The target is a DUF6415 family natural product biosynthesis protein from Streptomyces, or possibly one domain of it: MPFFPHTGNTGGGLTAHPRTAPPPSPSIHHLIREAADLDQRLPPIERVHALIARLYCYISVTATELESYANTLPSGNPARVRTLAAVRSARHRLAPGSGNGYISAITYTQGLARAARQLLPHHAQLPHTREHH

The starting binder is a nanobody of 121 residues: QVQLVESGGGLVQAGGSLRLSCTASGYISSNSPMAWYRQAPGKERELVAAILGPKTKLYADSVKGRFTISRDNTKNTVSLQMDSLKPEDTAVYYCNAATKESGSLRVYDFWGQGTQVTVSS

Folding the sequences together gives this model.
């Protein structure tokens, strides 16, 4: 993930902040793995916060998409029930926030990674656009 | 496509205030985090503040108590109120949005062009 700018020394090439086209971006699997490595890598808090934002994005946007999909299903459909339960669980994990310290930020990040992992089995229910992975 | 346009940068004396604004064009979900990053000469870009959800904000330790991030979802605008500015806050400030397309497993970052903030002693 080219989150940090590679410096602007690449011959008038890409700046660290793409302006028009989205750059290649990490999949949720990469973000979950990065979260799992936090205890070993111990990156600066700013890197932990950036990871939090990306995990939060995946979880919050996906939860809304899953809720919309589940609400198209008949009442009593087992997929609707399971999907809405997963949405509630994921949203609950978003709520606490990162706290005020490094350890609490790591803990929160790992909780977000677990929430993202728990949403993955439900992801196949969503309509897909064709895109690079 | 999302395009982000920053405004509000400039030259200010130490102890002064500035308010940065960033407006997103195109669709951005109210669930998509928006953030401000900054990059000083010779340093790596660092997260300054993020607003993830209605009650979830992140701040770099160096700006806590001095900077306030806020968001107006009806205008797709994120703002950074910067008070008690110090020369160490001198940097290019970049607006960021993290989002995903429907059904995607990928999170995309969009960046503005940046706005210069210079704090003189």

Both chains are numbered sequentially, without an antibody numbering scheme. All structures and changes in binding described here are computed, not measured.

The site centers on a helical stretch of the target from H49 to E65. The binder's CDR1 lies against target A53, C57, S60 and T64, and CDR2 against H49, I52, A53 and Y56. CDR3 covers target R54, C57, Y58 and V61, and runs alongside the loop from S25 to S27 and the adjoining I28. Salt bridges join binder K100 to target E65 and binder D109 to target R54.

## Variant 1

S32I + S102T + L105I comes out far behind the starting design in the prediction. In CDR3, L105 packs against target I28, Y58 and H123. Isoleucine, which branches closer to the backbone, keeps the packing and backbone hydrogen bond with I28 but trades the two rings for S27. T102 settles against target E65, I32 in CDR1 has no stable contact, and the binder shifts. Leucine's reach may matter, though any of the three substitutions could contribute.

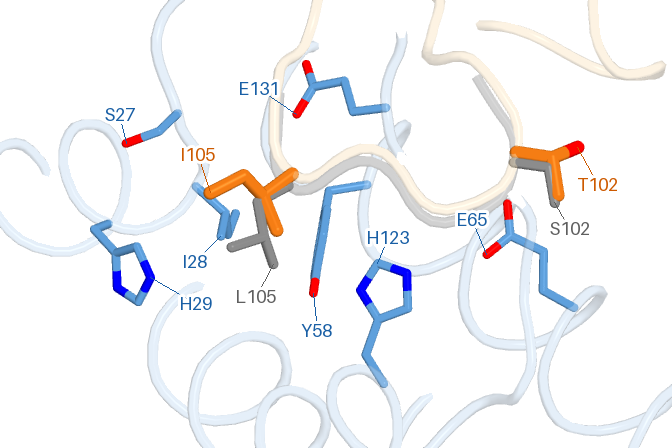
L105I and S102T near target I28, Y58, E65 and H123, with old side chains gray, new ones orange and target residues blue. Here and below, any dashes link polar atoms that lie close in one sampled model; the text follows the consensus of the predictions, so the two can differ.

## Variant 2

With P33Y + G103N, predicted affinity falls sharply. P33 in CDR1 touches target A53 and C57, whereas the bulkier tyrosine touches only A53, and binder A98 loses C57 too. In CDR3, N103 exchanges glycine's backbone hydrogen bond to target H123 for packing on L126 and a bond to the P127 backbone. The new contacts apparently fail to offset the losses.

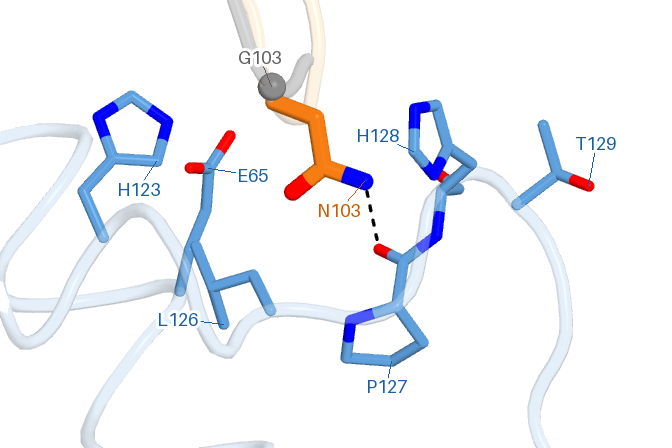
G103N beside target H123, L126 and P127.

## Variant 3

L52E + R106S is predicted to be severely damaging. L52 in CDR2 rests on target A53 and Y56, a largely nonpolar patch with no charge to pair with a carboxylate. The binder moves, leaving E52 only grazing target D39 and L42. In CDR3, the short S106 loses arginine's hydrogen bond to the target S25 backbone and its packing on S27. Two separate parts of the interface are thus disturbed together.

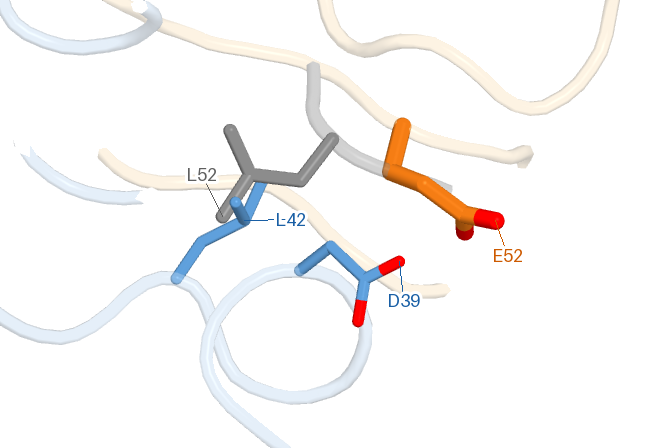
L52E near target D39 and L42, with the old binder laid onto the new pose.

## Variant 4

S102K + S104E + F110Y, all in CDR3, comes out behind in the prediction. Both serines make only glancing contact, while K102 packs on target E65 and E104 forms a salt bridge with target R130. Y110, however, loses phenylalanine's contact with target P22. Salt bridges at an interface's edge compete with water, which may be why this one does not rescue the variant.

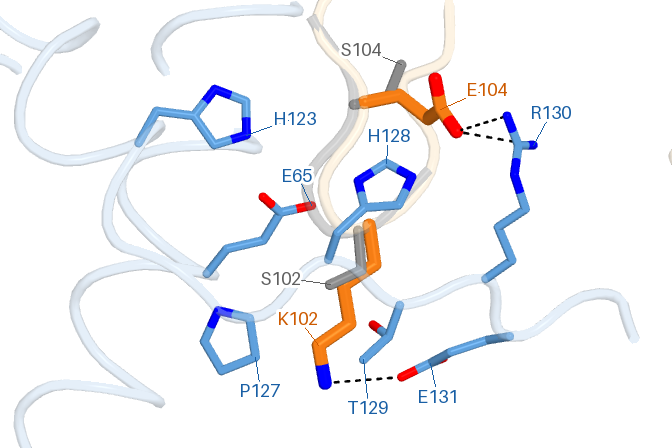
S104E and S102K near target E65 and R130.

## Variant 5

G103K + L105I + V107H leaves the binder far behind in the prediction. No reliable pose emerges, so the new contacts cannot be read. The original CDR3 residues supply several backbone hydrogen bonds, and V107 nestles among target L31, R54, C57 and Y58. A larger, polar histidine plausibly fits that space poorly, but it is not tested alone.

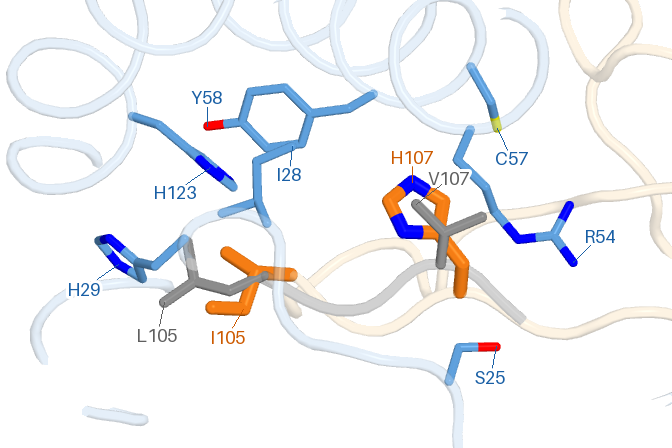
V107H and L105I amid target I28, R54, C57 and Y58.

## Variant 6

For N96F + A98G + T99N, predicted affinity drops steeply. Removing the methyl group of A98, at the base of CDR3, reduces its packing on target C57 to a faint touch. Position 96 makes no lasting contact with either side chain, and position 99 only brushes C57. The binder shifts, perhaps reflecting lost packing and a more flexible loop.

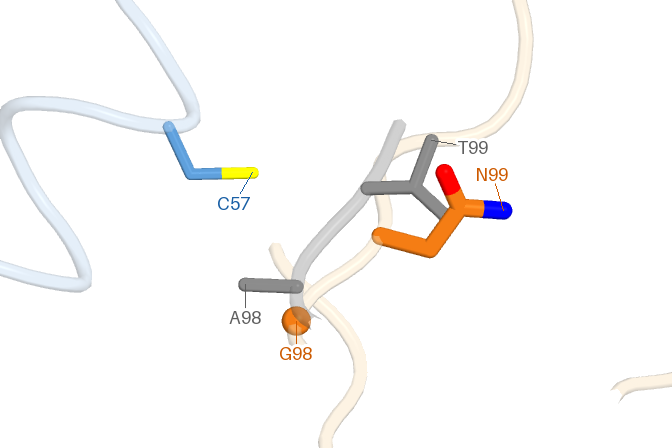
A98G and T99N next to target C57.

## Variant 7

A98L + K100L + R106V is predicted to be advantageous. Where A98 touches only target C57, leucine spans A53, R54 and C57. L100 retains lysine's packing on target Y58 and V61 but gives up the hydrogen bond to T62 and salt bridge with E65. V106 lies against target S25 and S27 without arginine's hydrogen bond, and as the binder shifts, its P33 leaves target A53. Fuller nonpolar coverage of the helix probably outweighs these losses. The variant replaces the start as the best design so far.

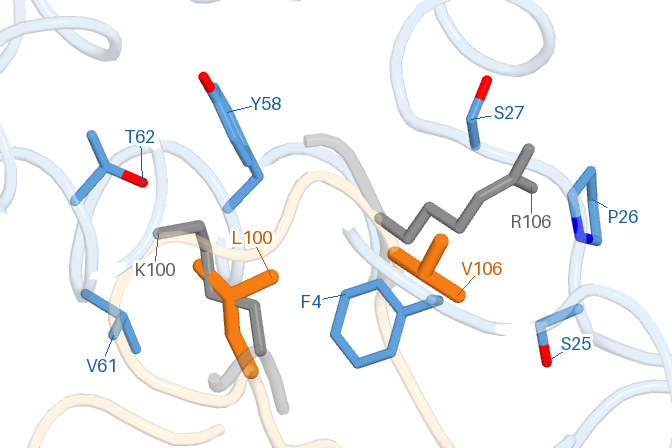
K100L and R106V near target S25, S27, Y58, V61 and T62.

## Variant 8

L58T + L98Y + T99I is predicted to be tolerated, finishing about level with variant 7. Y98 covers the same target A53, R54 and C57 as leucine, so a ring can be accommodated here, and I99 still only skims C57. In CDR2, T58 largely gives up leucine's packing on target H49 and I52. The shifted pose may compensate through new backbone hydrogen bonds, from binder L47 to target E46 and binder V107 to target R54. These substitutions are not kept.

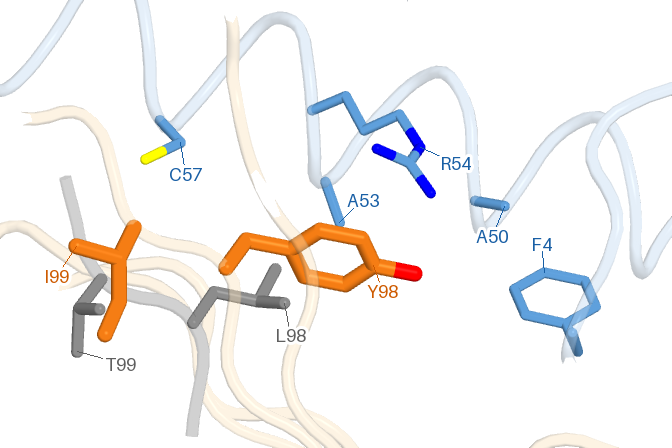
L98Y and T99I by target A53, R54 and C57.

## Variant 9

Predicted affinity falls far below that of variant 7 with L52K + L100F + S104A. K52 keeps target A53 but loses Y56. F100 adds target H123 to Y58 and V61, while A104 loses serine's marginal contacts. In the altered pose, binder N31 no longer hydrogen-bonds to target S60 or T64. Extra packing in CDR3 seems a poor exchange for these CDR1 and CDR2 contacts.

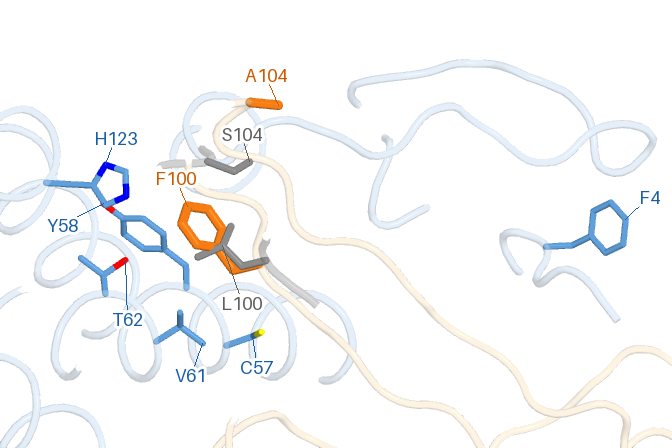
L100F and S104A near target Y58, V61 and H123.

## Variant 10

S32N + V106R comes out ahead of variant 7 in the prediction. The restored arginine again hydrogen-bonds to the target S25 backbone, which valine's side chain cannot do, and packs on S27. N32 only brushes target C57 and V61, but its neighbor N31 gains a backbone hydrogen bond to target S60 as the pose adjusts. Either substitution could be responsible, and both pass into the new best design so far.

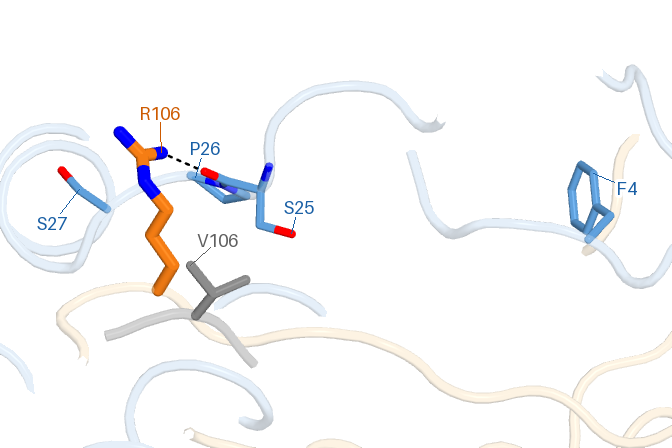
V106R alongside target S25, P26 and S27.

## Variant 11

L52F + L98I + L100W is predicted to be heavily damaging relative to variant 10. F52 adds target I52 to leucine's contacts, and I98 keeps the same partners as L98. W100 leaves target V61, reaching I28, L31, C57 and Y58 and hydrogen-bonding to the R54 backbone. Meanwhile binder N31 loses its bonds to target S60 and its packing on V61. The larger rings may gain their contacts by pushing the binder out of register.

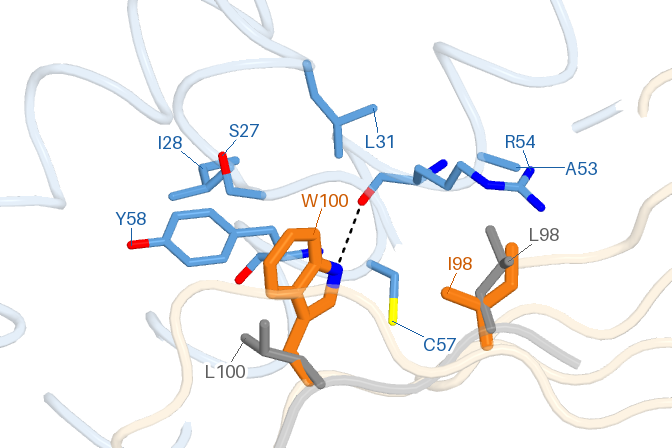
L100W and L98I among target I28, L31, A53, R54, C57 and Y58.

## Variant 12

With L98D + R106N, the binder falls well behind variant 10 in the prediction. D98 retains only target C57 and forms no salt bridge with nearby R54, so its charge probably sheds water without recompense. N106 keeps target S27 but lacks the bond to the S25 backbone. The pose shifts, and binder P33 regains target A53, evidently to little benefit.

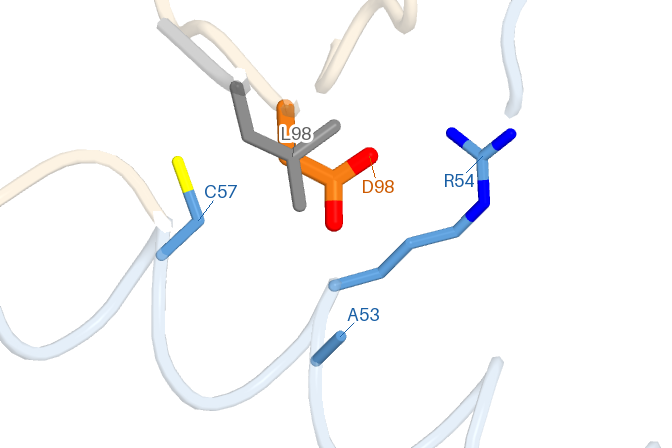
L98D facing target A53, R54 and C57.

## Variant 13

L52R + G53D + L100A brings a large fall in predicted affinity from variant 10. R52, like lysine earlier, holds target A53 but loses Y56, which binder D53 now touches. The small A100 keeps target V61 and loses Y58. In the shifted pose, binder N31 also loses contacts with target S60 and V61. Charge and reduced bulk both appear ill suited to this part of the helix.

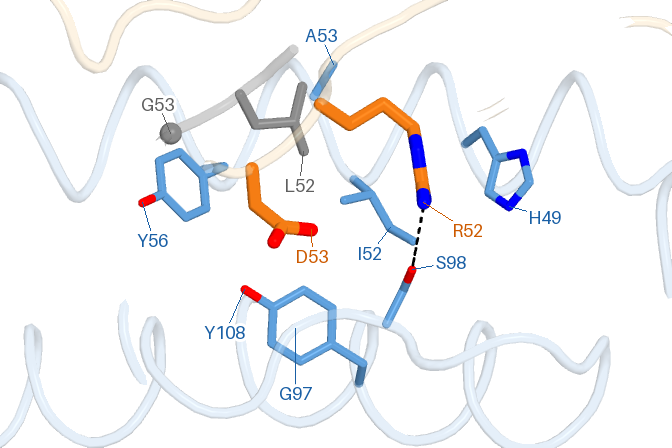
L52R and G53D near target A53 and Y56.

## Variant 14

Predicted affinity rises above that of variant 10 with T56I + T99I + Y108E. In CDR2, position 56 moves from target Y56 to G97, in a loop whose glycine leaves room for a nonpolar side chain. In CDR3, E108 hydrogen-bonds to target S25, which tyrosine only grazes, while I99 remains marginal at C57. Binder P33 recovers target A53, although N31 loses its backbone bond to target S60. The new bond to S25 is a plausible contributor, and all three substitutions are carried forward in the best design so far.

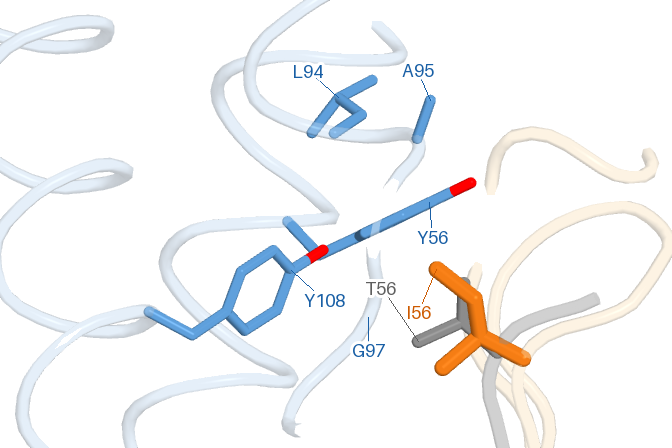
T56I between target Y56 and G97.

## Variant 15

N32K + L58T comes out behind variant 14 in the prediction. T58 keeps target H49 but loses I52. K32 scarcely touches the target, yet neighboring N31 loses its hydrogen bond to target S60 and its packing on S60 and V61. Binder I56 gains target Y56. Since L58T also appears in the tolerated variant 8, the disturbance of CDR1 may matter more, though the backgrounds differ.

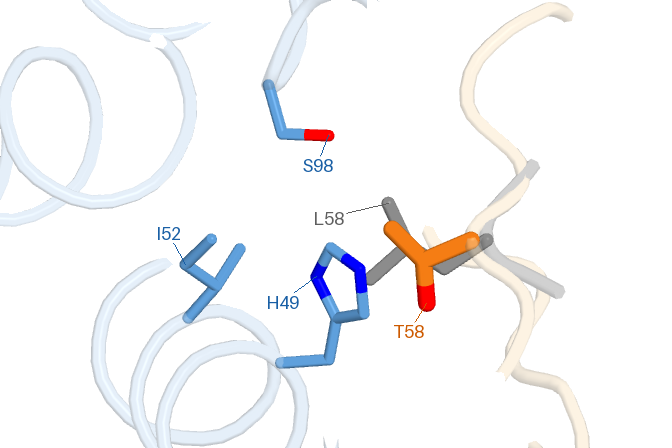
L58T near target H49 and I52.

## Variant 16

L100K + R106T leaves predicted affinity about unchanged from variant 14. Lysine's hydrocarbon stem packs on target Y58 and V61, as leucine does, and its tip restores the salt bridge with E65. T106 touches target S25 and S27 but loses the hydrogen bond. Binder N31 and V107 also lose packing on target V61 and R54, respectively. Gains and losses may cancel, and neither substitution is kept.

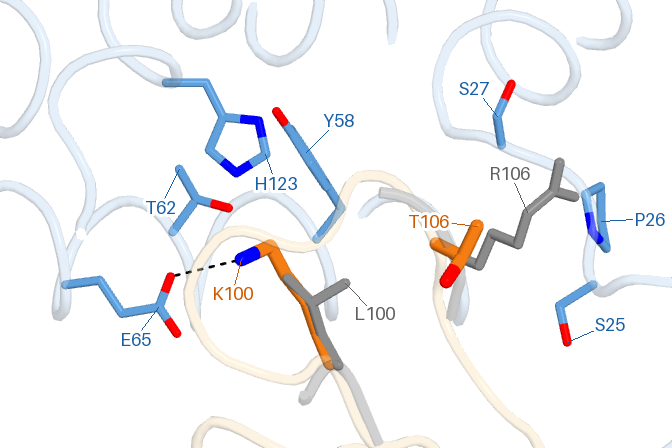
L100K and R106T near target S25, S27, Y58 and E65.

## The resulting design

Variant 14 is the best overall, with a confidently modelled interface and predicted binding far stronger than at the start. It carries S32N + T56I + A98L + T99I + K100L + Y108E.

Its sequence is: QVQLVESGGGLVQAGGSLRLSCTASGYISSNNPMAWYRQAPGKERELVAAILGPKIKLYADSVKGRFTISRDNTKNTVSLQMDSLKPEDTAVYYCNALILESGSLRVEDFWGQGTQVTVSS

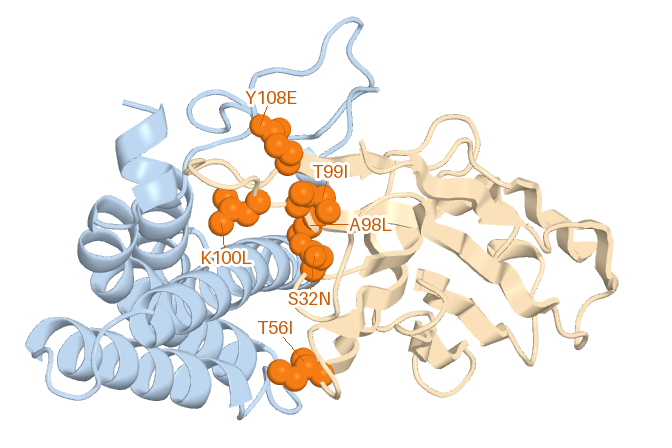
The whole final complex, with the target pale blue, the binder pale orange and side chains that differ from the start as orange spheres.

## What the predictions favor

Because every variant combines substitutions, preferences at single positions are inferences. The predictions favor medium-sized nonpolar side chains along the target helix: binder L52 on A53 and Y56, L98 on A53, R54 and C57, and L100 on Y58 and V61. Tyrosine at 98 and lysine at 100 also occur in tolerated variants. Binder P33, L58 and V107 complete this surface, with I56 against target G97 at its edge.

Polar contacts frame the packing. Binder N31 hydrogen-bonds to target S60 and T64, L105 pairs its backbone with target I28, and D109 forms a salt bridge with target R54. Binder R106 and E108 both bond to target S25, although valine or threonine at 106 can serve in some combinations.

The predictions disfavor variants with a charge or phenylalanine at binder position 52, glycine or aspartate at 98, alanine or an aromatic ring at 100, or isoleucine at 105. Added contacts are best judged by what they displace, particularly the hold of binder N31 on the target helix.